Designing a nanobody against CheD

The target is a probable chemoreceptor glutamine deamidase, CheD, from Betaproteobacteria. Its site spans several beta strands, a neighbouring helix and nearby loops. The binder is a 125-residue nanobody with three recognition loops, CDR1 to CDR3. All structures and binding effects here are computed, not measured.

Target sequence: MTVPPATLFPEDARSQPLTEVFLNPGEFHFGGGRTRIRTLLGSCVAISLWHPQRHIGGLCHYMLPSRSGKPVTPPDGRYADEALALFDAAIRRAGCRPEEFVAKVFGGGNMFPGREAKAGLEVGMRNIEQAEALLKARRIPILARHLGGDGHRKLVFDLWSGDAWLAFQEAPRDPTRTHL

Starting nanobody: EVQLVESGGGVVQPGGSLRLSCAASGFTSNNGPMYWYRQAAGIERELIAYIWSDGDANYVDSVKGRFTISRDNSENTMYLQMNSLRAEDTGLYYCAREREFSGSEVYFGGDALHWGQGTLVTVSS

Modelled complex:
Amino acid sequence: MTVPPATLFPEDARSQPLTEVFLNPGEFHFGGGRTRIRTLLGSCVAISLWHPQRHIGGLCHYMLPSRSGKPVTPPDGRYADEALALFDAAIRRAGCRPEEFVAKVFGGGNMFPGREAKAGLEVGMRNIEQAEALLKARRIPILARHLGGDGHRKLVFDLWSGDAWLAFQEAPRDPTRTHL
Amino acid sequence: EVQLVESGGGVVQPGGSLRLSCAASGFTSNNGPMYWYRQAAGIERELIAYIWSDGDANYVDSVKGRFTISRDNSENTMYLQMNSLRAEDTGLYYCAREREFSGSEVYFGGDALHWGQGTLVTVSS
């Protein structure tokens, strides 16, 4: 019989001091308790997963949909398919199934719309499409999304509640394109 | 303005059937999944089924095999066929869809979804 660690029980977690985590590209966090995760997103995508009954979950921050060929061991969180494999392992260790979680998806912006708009848009769009495909394959519902556009995002994810807060900041226009 | 309007609720005996509808209007896209939640008295809303725009459907265990979700994208309408109804299926049934983004600062909490008004289903002997 497996008992979750004490830090995974919601009541104990809610009495703990706030833990703050900054998630860099390619990084991954899974757990529970009063943990606030912050990240910045350009063309990268963050996926939050949260278990509504157990109040555990996490956030990933991937840069690219996949790498050539099949993913290798150990998984590298810079790639979407491997970031979701990190989630799969963490969910299994917690004694849960993926479909018990709910998702929110953020990012996939174009940070350079005036000069490399086509290339930046394509990377962001592919990351978005991959997030949706990987979540659908796991039967994880997407409850919210804030995706695309010309700019970047500041994201805060509160692990104890599954809530997120986001600020989208539009990218500056190319200064050489002054009109009039 | 965006709207989700549920209909088809009513009173049935155990073992009976009902078909719920959710008419969606005012959305700029039909690409996202649509959801059925239910709420029994004194309990928080629970997700029971959802369907992707390509018709791929998912169910929680308690309704699998008894409920069938479908959608008609040309009519912007989602359906829930409920068969073999039980007393514990009694509650308000809500349709929901992810909220369309419209701002530069957004909080994704308990109101992250757009909700209909609900339609009441009562299963009583």

Numbering runs sequentially along each chain, without an antibody scheme. In the starting model, CDR2 meets the target around K136 and R139, while CDR3 pairs with the target strand from D163 to F168. Every substitution is made in the nanobody, on the best design so far, called the parent.

1. How does W52Y + L113Y affect binding? Result: Unfavourably; predicted binding suffers. In the parent, binder W52 rests against target K136 and I142, and binder L113 against target L143. The variant cannot be placed reliably, so neither tyrosine can be singled out.

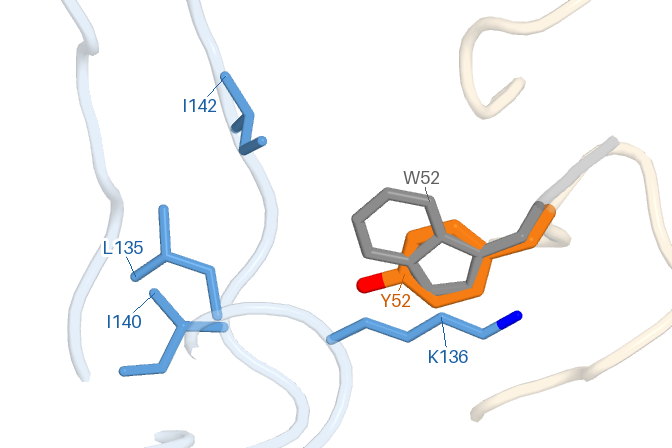
W52Y near target K136 and I142, with the old side chain gray, the new one orange and target residues blue. Here and below, any dashes link polar atoms that lie close in one sampled model; the description keeps to bonds found in a majority of the models.

2. Which way does Y107N shift affinity? Result: Downward, the prediction says. Binder Y107 lies against target D163 and W165 and hydrogen-bonds to D163. Asparagine yields no dependable pose, perhaps because a small amide cannot replace the ring's broad surface.

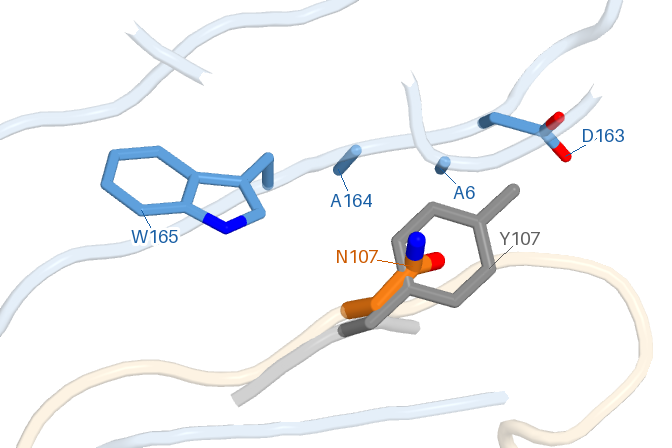
Y107N near target D163 and W165.

3. Which binds more tightly, Y35W + E98Y + S104I or the parent? Result: The parent, by a wide predicted margin. Binder Y35 touches target P141 and L143, binder E98 forms a salt bridge with target R145, and binder S104 pairs backbones with target F168. Tyrosine cannot keep that salt bridge, but with three changes and no credible pose, the cause stays open.

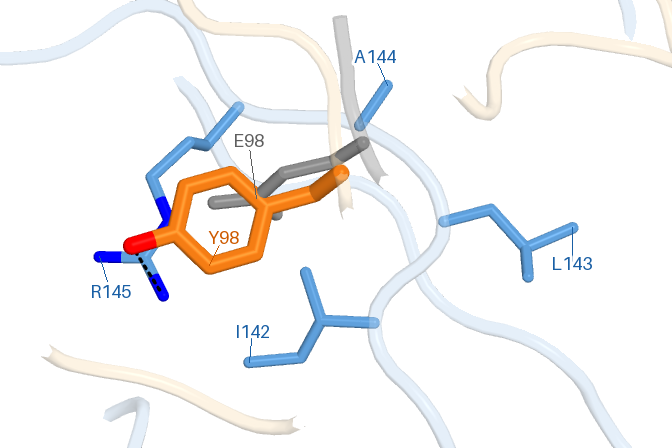
E98Y beside target I142 through R145.

4. Is Y107G a favourable change? Result: No, binding is expected to weaken. Glycine removes the side chain that covers target D163 and W165, and the model finds no convincing arrangement. As with asparagine, the missing ring is the likely reason.

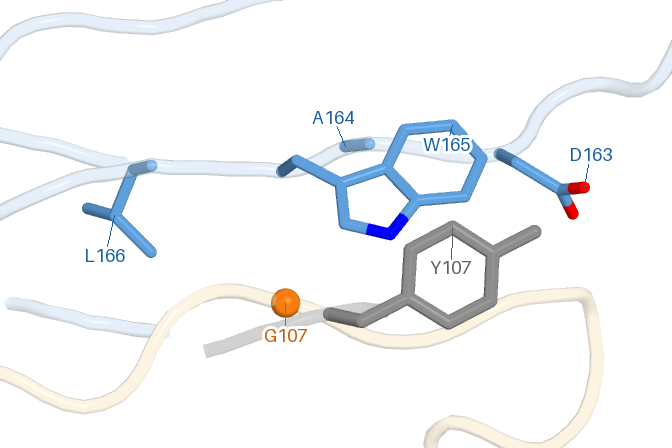
Y107G beside target D163 through L166.

5. What does G110R do to binding? Result: Predicted binding improves, and this variant becomes the parent. Binder G110 only grazes target D163, whereas R110 forms a hydrogen bond to it through the binder's backbone. A positive charge may also suit this acidic neighbour, though no salt bridge appears.

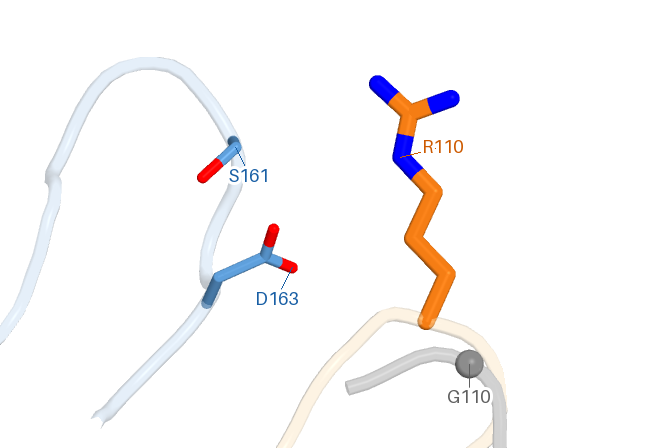
G110R near target S161 and D163.

6. In which direction does F108L move affinity? Result: Downward; modelled affinity drops. Binder F108 nestles among target K104, F106, A144, H146, A164 and L166. Leucine keeps the backbone hydrogen bonds but packs against only F106 and A164, suggesting it is too small for this pocket.

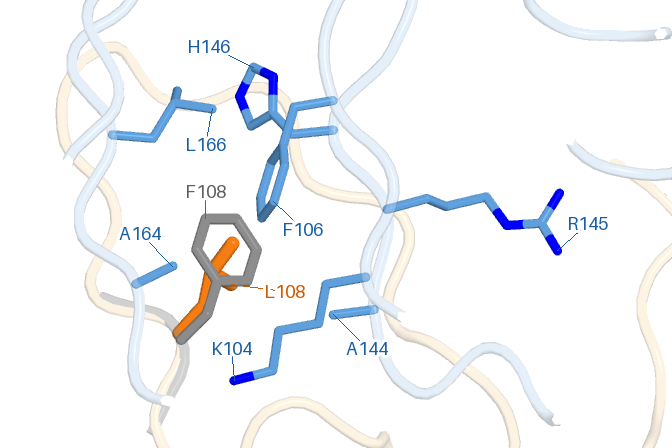
F108L among target K104, F106, H146 and A164.

7. Does Y107F + G109P or the parent bind more tightly? Result: The variant is predicted to, and both substitutions carry forward. Binder F107 gives up the hydrogen bond to target D163 but keeps its ring against D163 and W165. Binder P109 gains a backbone hydrogen bond to target K104, and binder R110 reaches target G162, while binder E105 leaves target A167. Proline may steady the loop, but its contribution is not isolated.

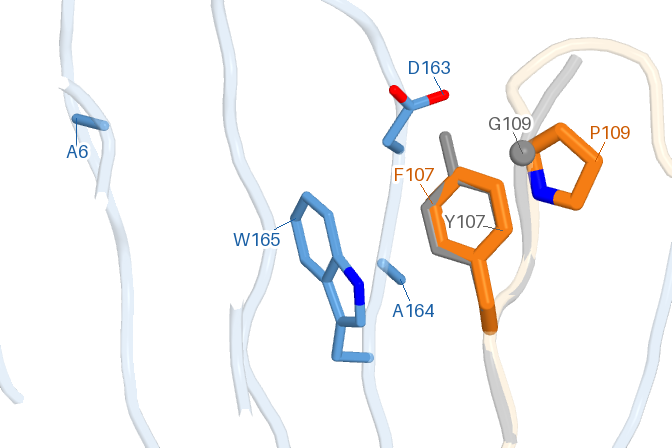
Y107F + G109P near target D163 and W165.

8. Would W52Q + G103Q help binding? Result: No, predicted binding is far weaker. Binder W52 leans on target K136, while Q52 finds no lasting partner. Binder Q103 adds a hydrogen bond to the backbone of target L147, but CDR3 loses its backbone pairing with target F168 and F108's contact with target A144. Either substitution could be responsible.

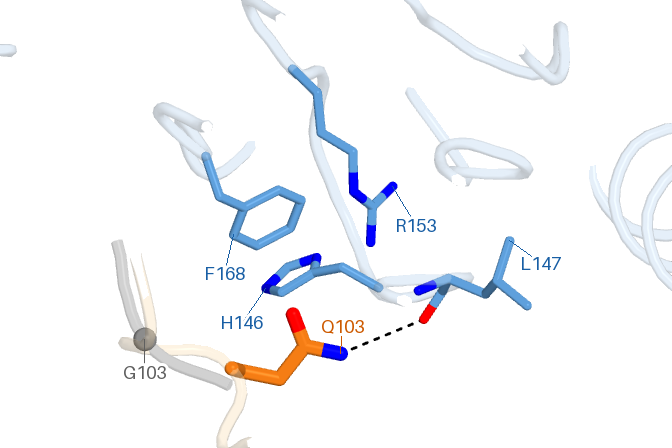
G103Q near target H146, L147 and F168.

9. What is the effect of F101L + F108L + P109G? Result: Unfavourable; computed binding suffers. Binder position 101 trades target A144 for H146, and binder L108 touches less of the pocket. Binder G109 keeps the backbone bond to target K104, but neighbouring R110 loses target G162 and D163. The decline fits F108L alone, though the others may contribute.

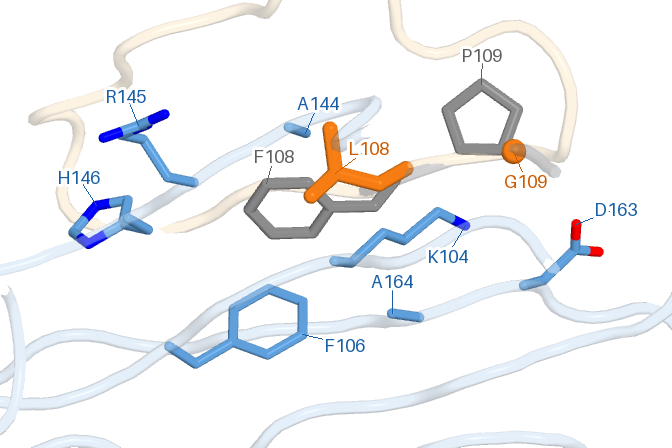
F108L + P109G near target K104, F106 and D163.

10. Does F108V + A112F raise or lower affinity? Result: Predicted affinity falls steeply, and no reliable pose emerges. Valine offers the pocket even less bulk than leucine. Binder A112 only skims target K104, L143 and A144, where phenylalanine might be crowded, but the two effects cannot be separated.

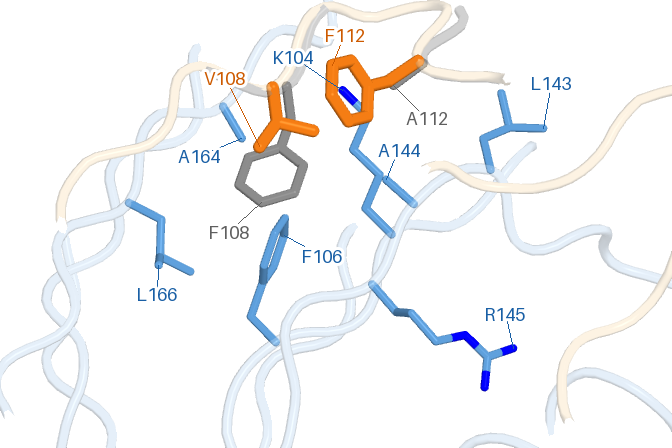
F108V + A112F near target K104, F106 and L143.

11. Which holds the target better, R99I or the parent? Result: The parent, according to the model. Binder R99 shares a backbone hydrogen bond with target L143, which I99 hardly reaches. Isoleucine branches close to the backbone and may disturb its alignment.

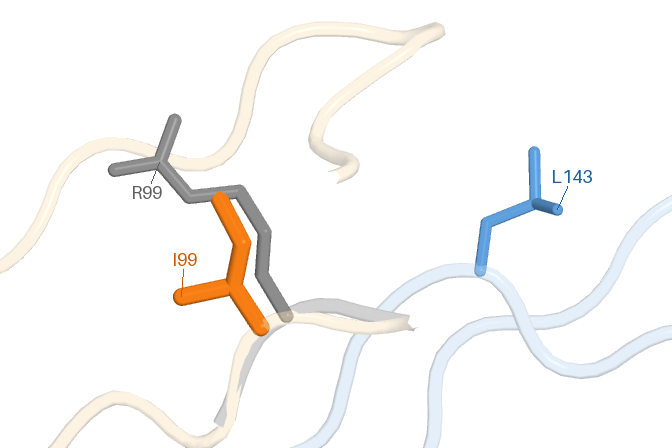
R99I beside target L143.

12. Is Y50K + S102T + E105R favourable? Result: Yes, predicted binding improves, and all three enter the parent. Binder K50 lies against target R139, giving up tyrosine's hydrogen bond there and its contact with target P141. Binder positions 102 and 105 remain marginal contacts. In CDR2, W52 gains contact with target E132 and R139, and S53 hydrogen-bonds to target E132. That loop may be better seated, though no single substitution can claim credit.

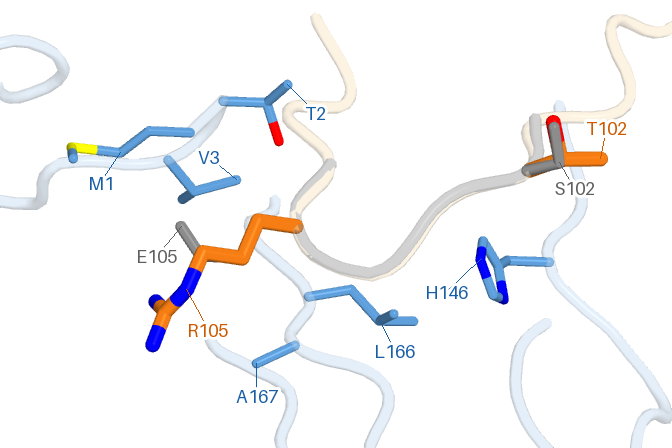
E105R + S102T near target T2, H146 and L166.

13. How does reverting with R110G affect binding? Result: Predicted binding suffers badly. Binder R110 now rests on target W50 and G162 and keeps its backbone bond to target D163. Glycine loses all of these and the pose shifts, also costing contacts with target E132, R139 and P141. Arginine appears to help position the whole nanobody.

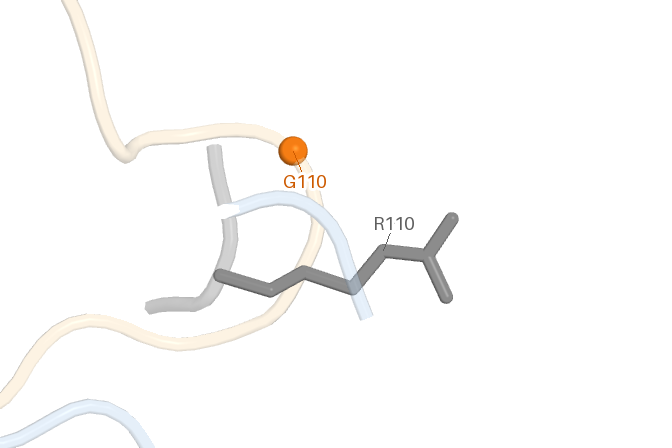
R110G, with the old binder laid onto the new pose and no target residue close enough to draw.

14. Where does P33I send affinity? Result: Sharply downward in the prediction. In CDR1, P33 touches target E132, while I33 meets target I142 instead. Binder W52 loses target E132 and R139, and binder framework residue L47 loses target P141. Compact, rigid proline may let these neighbours settle.

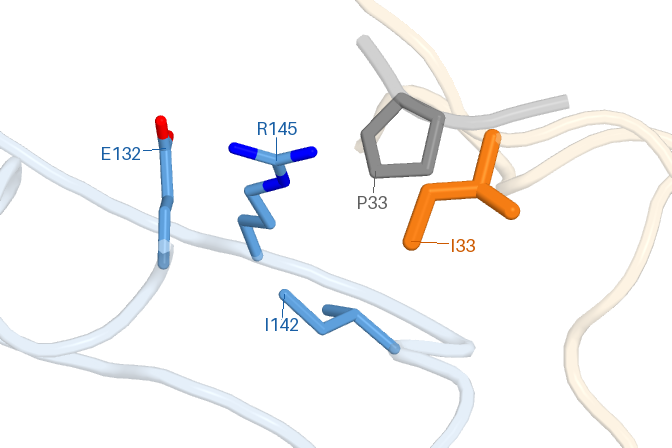
P33I near target E132, I142 and R145.

15. Which is the tighter binder, R110M or the parent? Result: The parent is predicted to be much tighter. Methionine gives no trustworthy pose to compare with arginine's hold on target W50, G162 and D163. A long side chain seems insufficient, which points to arginine's charged, hydrogen-bonding tip.

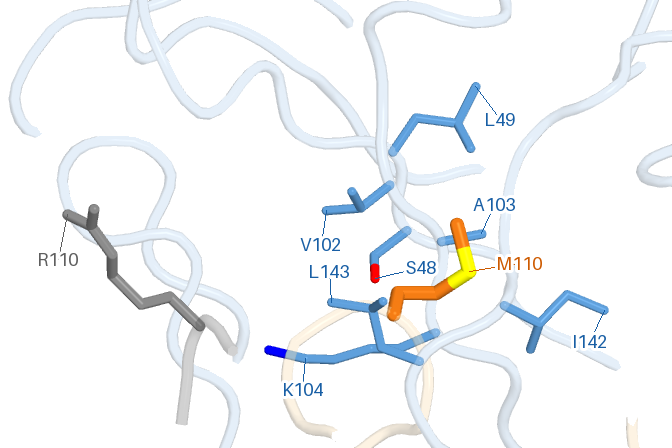
R110M laid onto the earlier design's pose, with target S48, L49 and K104 among the residues drawn.

16. Does K50Y + R99A + F108L benefit binding? Result: No, modelled binding weakens. Binder Y50 regains its original contacts, and A99 keeps the backbone bonds to target L143 and R145, so those bonds do not require arginine. Binder L108 loses target A144, H146 and L166. Elsewhere on the binder, Y35 and N58 gain contacts while L47 and W52 lose some, so the blame cannot be assigned cleanly.

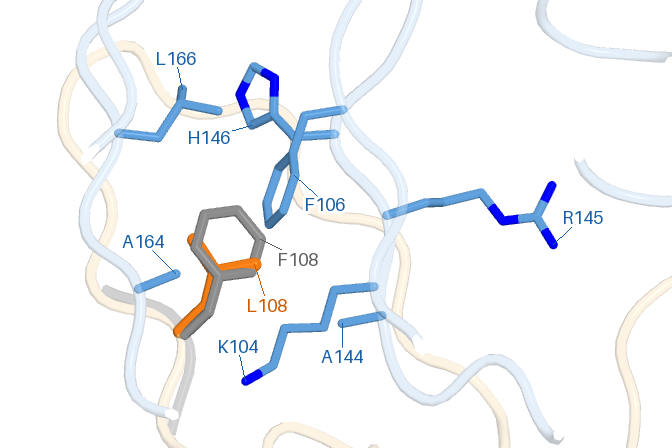
F108L among target F106, A144, H146 and L166.

17. What effect does P33I + F108L have? Result: A strongly unfavourable one on predicted binding. Binder I33 leaves target E132 and merely brushes target R145, while binder L108 packs against only target F106 and A164. Binder L47 and W52 lose contacts again, echoing P33I alone.

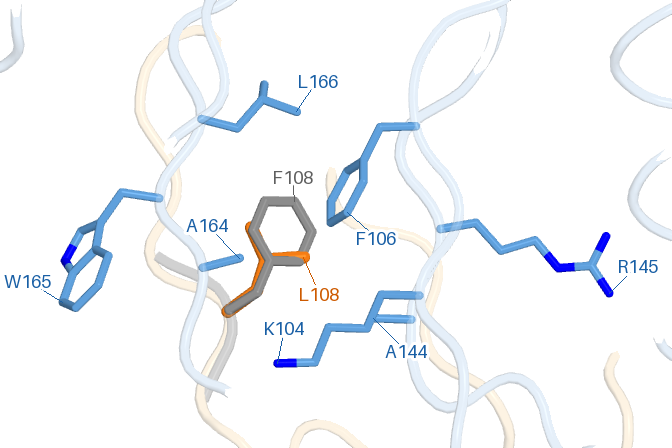
F108L near target K104, F106 and A164.

The best design comes from variant 12 and carries Y50K + S102T + E105R + Y107F + G109P + R110 in place of G110. It is predicted to bind far better than the start, with a confidently modelled interface.

Final nanobody: EVQLVESGGGVVQPGGSLRLSCAASGFTSNNGPMYWYRQAAGIERELIAKIWSDGDANYVDSVKGRFTISRDNSENTMYLQMNSLRAEDTGLYYCAREREFTGSRVFFPRDALHWGQGTLVTVSS

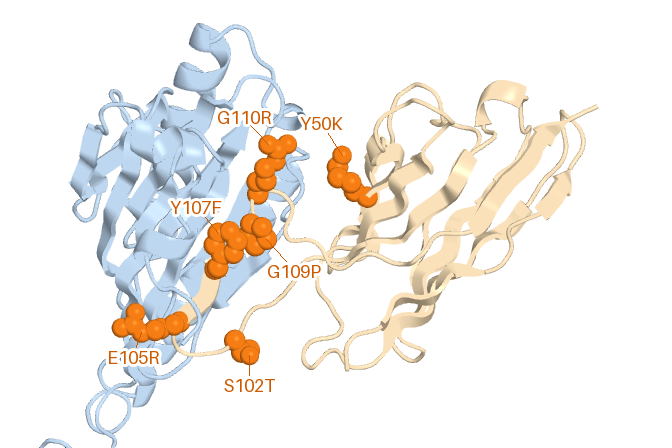
The final complex, with the target pale blue, the binder pale orange and side chains that differ from the start as orange spheres.

The predictions favour a CDR3 that pairs its backbone with the target strands around R145 and L166 and presents two aromatic rings. Binder F108 fills the pocket beside target F106, and binder position 107 covers target W165, where the hydroxyl seems dispensable, at least alongside P109. Arginine is preferred at binder position 110, next to target G162 and D163.

Across the rest of the site, the favoured design keeps binder P33 and W52 against target E132 and binder Y35 on target P141. Acidic side chains meet the target's positive ones: binder D54 and D56 at target K136, and binder E98 at target R145. Of these, only P33 is tested alone. The predictions argue against shrinking binder F108, removing the ring at 107, putting isoleucine at 33 or 99, and replacing R110 with glycine or methionine.